# A nanobody against a Dactylosporangium Lrp/AsnC domain

The surface this nanobody covers takes in several β-strands, a neighboring helix and loops, one of them near the target's N-terminus. The target is an Lrp/AsnC ligand binding domain-containing protein from Dactylosporangium darangshiense. All structures and outcomes here are predictions from a model, with no experiment behind them.

Target sequence: MTSSPATWAGDVQAVVLVRTVDPGAARLQRLLRRVPGVSAAWYLAGDADLLLLVSCQGLPELRRLITRLRIEGGATATTTHLVLRRLDAGADQAS

Starting nanobody: QVQLQESGGGLVQAGGSLRLSCAASGRTSSSNPMGWFRQAPGKEREFVATIIRPLDITYYTDSVKGRFTISRDNAKNTVYLQMNSLKPDDTAVYYCAAARVILGSLDAPEQYDYWGQGTQVTVSS

Predicted starting complex, target first:
């Protein structure tokens, strides 16, 4: 194995659904500005309160992020969906 | 600390094309949303385009839709802006920018924590 710097290729990509009891997700918002791995977040209606877009260097980093969401971020539940690939190449042109 | 280095600027006639590159180094993360802003002399810095992982969601300012395409090469930690059908109004210094996370308006410069030095694009009529 070379000592070359890590590239973005091979990163673990996920959508993480989060439940929280914190008003306005205040602890979560503060955490998200301090940790690597989260690109953006949206509020949801329904069973989950937030959707996080996540990209990490590997599964250990993802596990640490999930732990921090629960311990520091006020998440009472998390559900992690690994992203495999985009569904329809034709639909990608609409953006 | 993240460092961003733009390249690919230059002089081009109206209707022409250029491809800008932004190489990221340092403590970069693939989760960093990355994009382009531009600034013409005497004007405010204007949002151009952003790409967000993991779904590679792209967003463009209205004046460049259909002409500019943002993309990413993860093997090289590089983001590109392909600029087609260039107009004199596109003349500006183009800045690459990256954010730790976007929580709010993605077109606001305040969301972006890291900036390149800029590359000049000049479109002659």
């Amino acid at each position: 194995m070379t000592s070359s710097p890590a590239t973005w290729a091979g990163d673990v990509q996920a959508v993480v659904l989060v439940r929280t009891v914190d008003p306005g997700a205040a602890r979560l918002q503060r955490l998200l500005r301090r940790v690597p791995g989260v690109s953006a977040a949206w509020y949801l209606a329904g069973d989950a309160d937030l959707l996080l877009l996540v990209s990490c260097q590997g599964l250990p980093e993802l596990r640490r992020l999930i732990t921090r969401l629960r311990i520091e971020g006020g998440a009472t539940a998390t559900t992690t969906h690994l992203v495999l690939r985009r569904l329809d190449a034709g639909a990608d042109q609409a953006s | 600390q993240v460092q961003l280095q733009e390249s690919g600027g230059g002089l081009v006639q109206a209707g022409g094309s250029l491809r800008l590159s932004c190489a990221a180094s340092g403590r970069t993360s693939s989760s960093n949303p990355m994009g382009w802003f531009r600034q013409a002399p005497g004007k405010e810095r204007e949002f151009v385009a952003t790409i967000i992982r993991p779904l590679d969601i792209t967003y463009y300012t209205d004046s460049v839709k259909g002409r500019f395409t943002i993309s990413r090469d993860n093997a090289k930690n590089t983001v590109y802006l392909q600029m087609n059908s260039l107009k004199p109004d596109d003349t500006a210094v183009y800045y690459c920018a990256a954010a730790r996370v976007i929580l709010g308006s993605l077109d606001a410069p305040e969301q972006y924590d890291y900036w390149g030095q800029g590359t000049q694009v000049t479109v002659s009529s």

Numbering runs sequentially along each chain, without an antibody scheme. Each step makes replacements in the parent, the best nanobody so far, and is judged against it.

## CDR2 and CDR3 at the strands and helix

Q: Binder P54 rests against target Q13, L53 and V54. What does P54D do?

A: It scores far below the parent, and no reliable pose emerges. A carboxylate is probably costly to bury on this largely nonpolar patch.

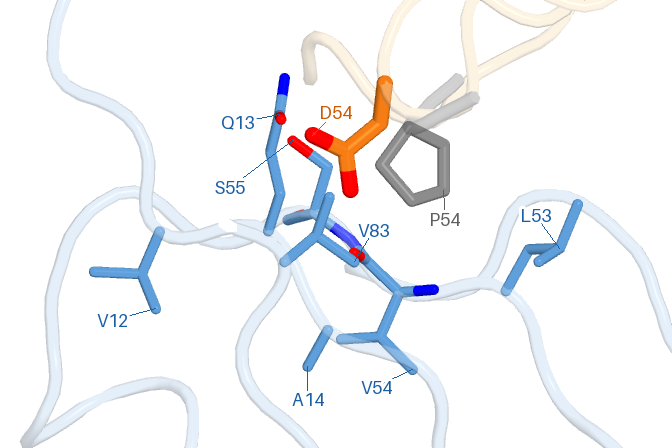
P54D laid onto the parent's pose near target Q13, L53 and V54, with the old side chain gray, the new one orange and target residues blue. In every panel, a dashed line is a polar contact in that particular model; the description keeps to bonds found in a majority of the models.

Q: Binder L103 lies on target L32 and R33, and hydrogen-bonds to R33 through its own backbone. How does L103W fare?

A: It is predicted to weaken binding greatly. The model finds no convincing placement, perhaps because the indole is too bulky for this spot on the helix.

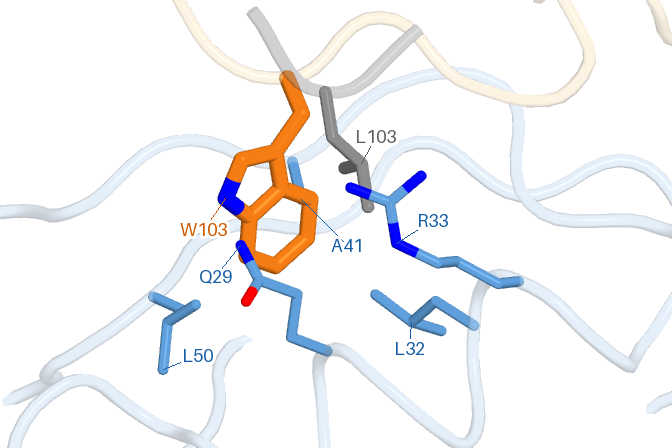
L103W beside target Q29, L32 and R33.

Q: What about V101Y, where the binder's valine touches target V38 and S39?

A: The replacement is computed to be highly unfavorable, leaving the pose uncertain. A large ring may keep CDR3 from lying close to the strand.

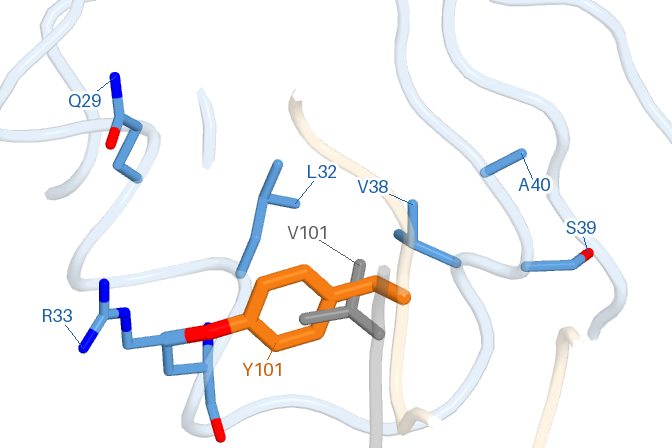
V101Y with target R33, V38 and S39.

Q: Binder I102 pairs with target S39, backbone to backbone. What follows from I102P?

A: The modelled interaction gets much weaker, with no dependable pose. Proline lacks an amide hydrogen and restricts the backbone, either of which could spoil the pairing.

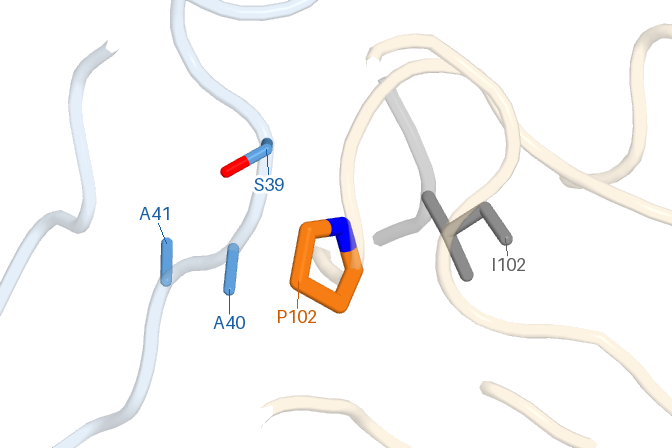
I102P next to target S39, A40 and A41.

Q: Binder R100 hydrogen-bonds to the backbone of target R33. Can R100L stand in?

A: It scores below the parent. Leucine only grazes target R33 and V38, and binder L103 loses its bond to R33. Binder L55 trades contact with target L53 for a backbone bond to Q13. A long, positively charged side chain seems to suit this position better.

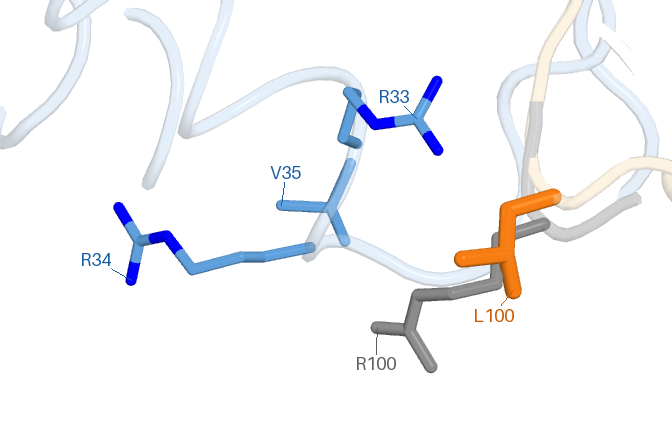
R100L near target R33, R34 and V35.

## The CDR loops around the sheet

Q: Binder S31 nestles against target G37, V38 and S55, hydrogen-bonding to G37 and S39, while binder P54 meets target Q13, L53 and V54. What comes of S31F+P54V?

A: The pair is predicted to weaken binding sharply, and the model settles on no pose. Phenylalanine could crowd the serine's niche, but this step cannot separate the replacements.

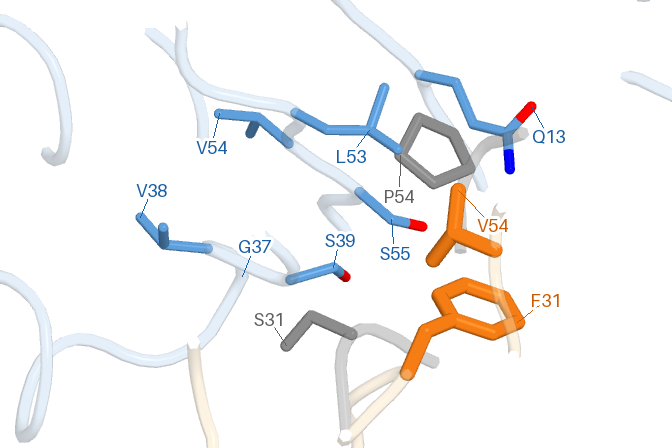
S31F+P54V among target G37, S39, L53 and V54.

Q: Binder S29 brushes target W8 and S55, and binder L55 leans on target L53 and V83. How does S29A+L55P compare?

A: It scores far below the parent and lacks a trustworthy pose. Proline may distort CDR2 and sacrifice leucine's packing, though the alanine could also contribute.

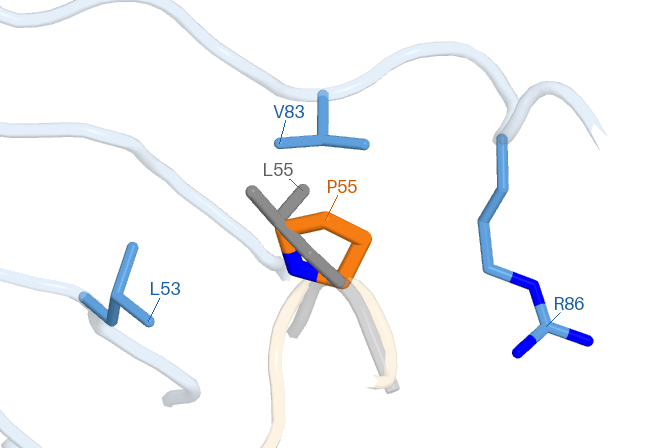
L55P near target L53, V83 and R86.

Q: Binder P54 still sits on target Q13, L53 and V54, while binder S105 has no lasting contact. What does P54V+S105D bring?

A: The modelled interaction gets stronger, and this design becomes the parent. Binder V54 keeps proline's partners and adds target S55; D105 makes no steady contact. Binder I52 reaches target W42, while binder A24, S30 and M34 stop packing on target W8.

Valine's branched, nonpolar side chain plausibly fits the sheet well, but neither replacement is tested alone. The result does cast suspicion on S31F in the earlier pair.

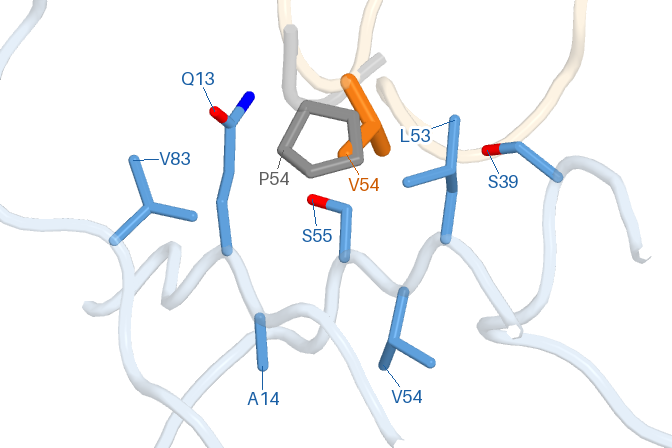
P54V against target Q13, L53, V54 and S55.

Q: Binder L106 has no persistent contact with the target. Does L106A matter?

A: It scores above the parent and is carried forward. Alanine makes no steady contact either, so the contacts do not explain the gain.

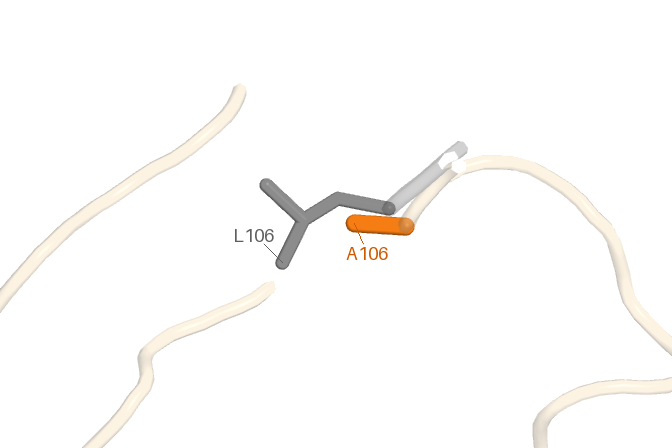
L106A, with no target residue near enough to draw.

Q: Binder P33 presses on target S39. What happens with P33N?

A: This is computed to be strongly unfavorable. Asparagine keeps the contact and hydrogen-bonds to the S39 backbone, and new contacts elsewhere include a salt bridge from binder R53 to target D11. However, binder S30 loses its bonds to target D11 and S55, and binder S31 stops packing on target G37. Proline's rigidity probably helps hold CDR1 in shape.

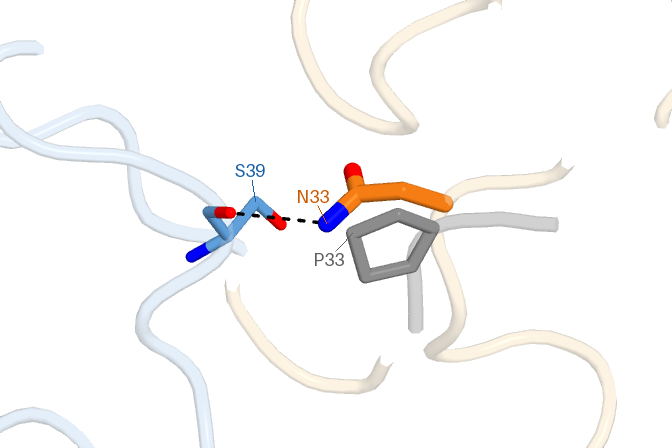
P33N beside target S39.

Q: Binder S31 touches target G37 and S55 and bonds through its backbone to S39, which binder P33 also contacts. What is the effect of S31G+P33D?

A: The modelled interaction gets far weaker, and no credible pose remains. Adding glycine while removing proline may loosen CDR1, although their shares are unknown.

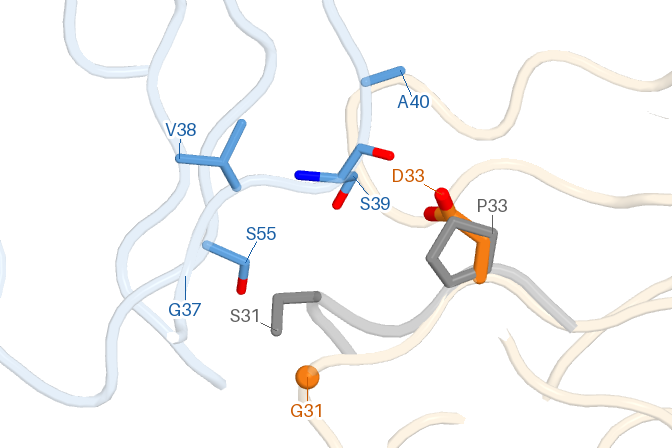
S31G+P33D laid onto the parent's pose near target G37, S39 and S55.

Q: Binder V54 covers target Q13, L53, V54 and S55. Where does V54A land?

A: It scores far below the parent. Alanine scarcely reaches target Q13, S39 and S55, though binder L103 picks up target Q29. The sheet apparently needs more nonpolar bulk than a methyl group offers.

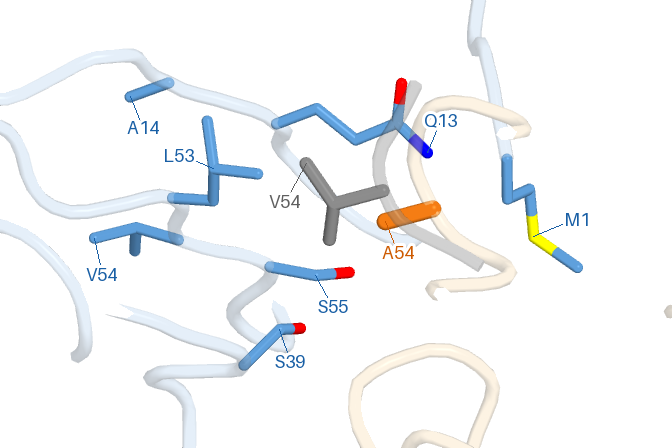
V54A facing target Q13, L53, V54 and S55.

## The helix and adjoining loops

Q: In the current parent, binder L103 lies against target L32 and R33. What does L103W do in this setting?

A: Again it is predicted to weaken binding greatly. This time there is a pose, with tryptophan on target Q29, L32 and A41 but off R33. Binder I52 and V101 gain contacts, while binder L55 leaves target L53. The ring may shift how the nanobody sits.

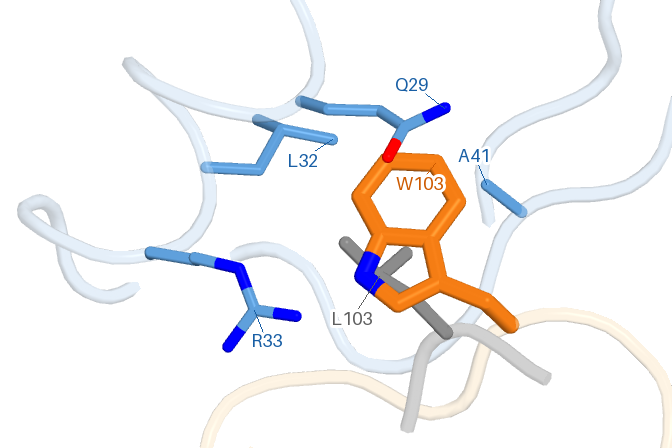
L103W with target Q29, L32, R33 and A41.

Q: Binder S29 only skims target D11. How does S29Y turn out?

A: It is computed to be favorable and joins the parent. Tyrosine lies on target P36, binder A24 and T28 pack against target W8, and T28 also hydrogen-bonds to it. Binder I52 lets go of target W42. Aromatic rings pair well with proline, and this contact may steady CDR1 beside the target's N-terminal loop.

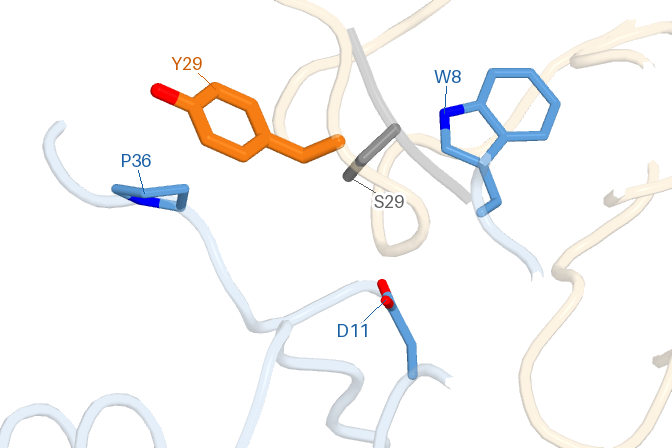
S29Y near target W8, D11 and P36.

Q: Binder L103 now spans target Q29, L32 and R33. What about L103Y?

A: The modelled interaction gets much weaker. Tyrosine retains those partners and adds a hydrogen bond to the Q29 backbone, so the contacts alone do not account for it. Taken with tryptophan, it suggests that aromatic rings fit here less well than leucine.

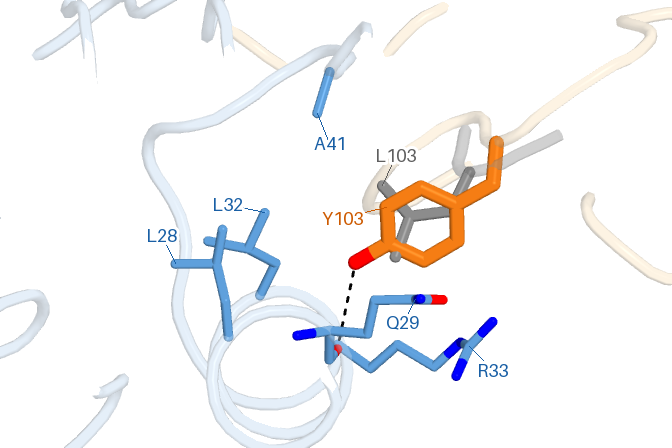
L103Y along target Q29, L32 and R33.

Q: Binder S31 fits against target G37 and V38, with hydrogen bonds to G37 and S39. What does S31N change?

A: It scores far below the parent. Asparagine still touches target G37 and keeps the backbone bond to S39, but loses the G37 bond and V38 contact. Binder A24 and T28 release target W8, while binder R53 gains links to target D11 and S55. The niche seems sized for serine's small hydroxyl.

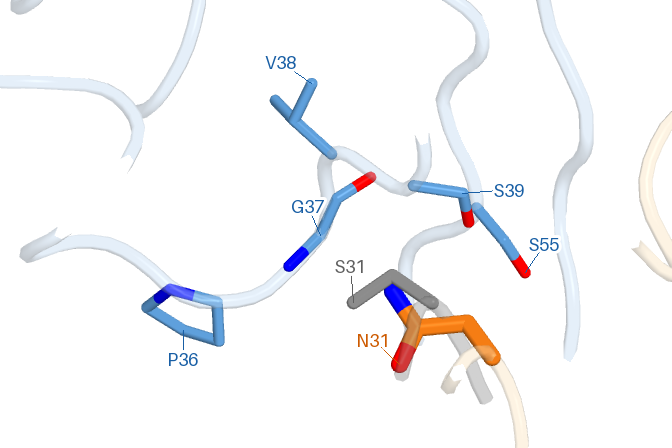
S31N beside target G37, V38 and S39.

Q: Binder V101 contacts target R33, V38 and S39. What results from V101E?

A: It is computed to be very unfavorable, with no reliable pose. Despite the nearby target arginine, glutamate probably suits this snug site poorly; tyrosine's result also points to a compact, nonpolar residue.

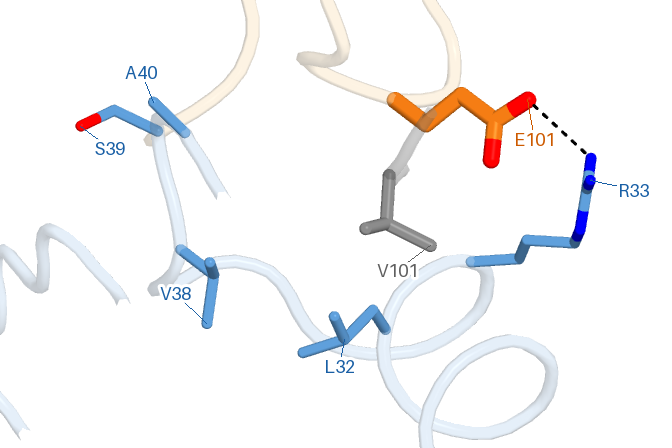
V101E near target R33, V38 and S39.

Q: Binder R100 now makes only glancing contact with target R33 and V38. How does R100K compare?

A: It scores about level with the parent, which is retained. Lysine brushes the same residues, and its similar reach and charge may explain why it serves where leucine falls short.

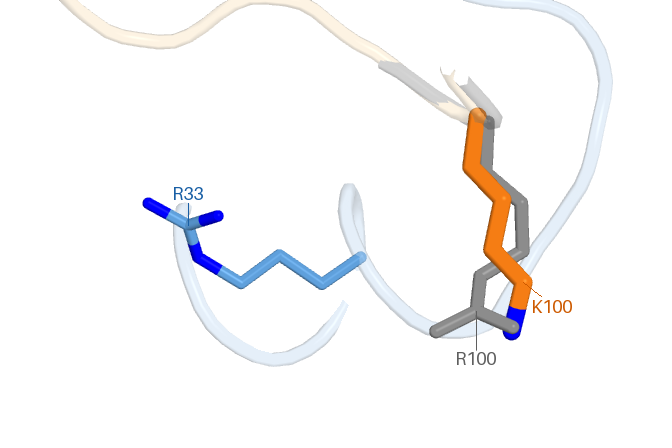
R100K next to target R33.

## What this surface wants

The best design carries S29Y+P54V+S105D+L106A. It scores far above the starting nanobody, and its interface is predicted with confidence.

Final nanobody: QVQLQESGGGLVQAGGSLRLSCAASGRTYSSNPMGWFRQAPGKEREFVATIIRVLDITYYTDSVKGRFTISRDNAKNTVYLQMNSLKPDDTAVYYCAAARVILGDADAPEQYDYWGQGTQVTVSS

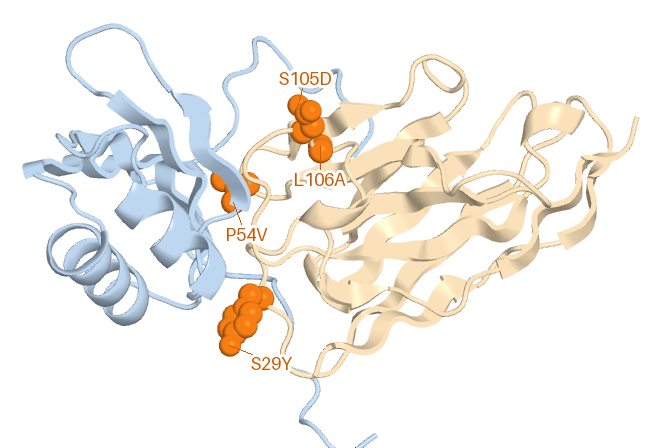
The final complex, with the target pale blue, the binder pale orange and side chains that differ from the start as orange spheres.

The predictions favor a close fit around target G37 to S39: a small serine at binder 31, proline at 33, compact valine at 101, and a backbone at 102 free to pair with target S39. They favor medium-sized nonpolar side chains on either side, with binder V54 on the sheet and L103 on the helix. Tyrosine suits binder 29, against target P36, and either arginine or lysine serves at binder 100.

Binder framework residues N74 and N77 hold the backbone around target W8, and binder S30 bonds to target D11 and S55, though no step tests these positions. Binder D105 and A106 are kept without a contact-based explanation.

The predictions disfavor aromatic rings at binder 101 and 103, acidic residues at 54 and 101, alanine at 54, asparagine at 31 and 33, leucine at 100 and proline at 102. An added hydrogen bond does not by itself make a design score better here; preserving the existing fit appears to count for more.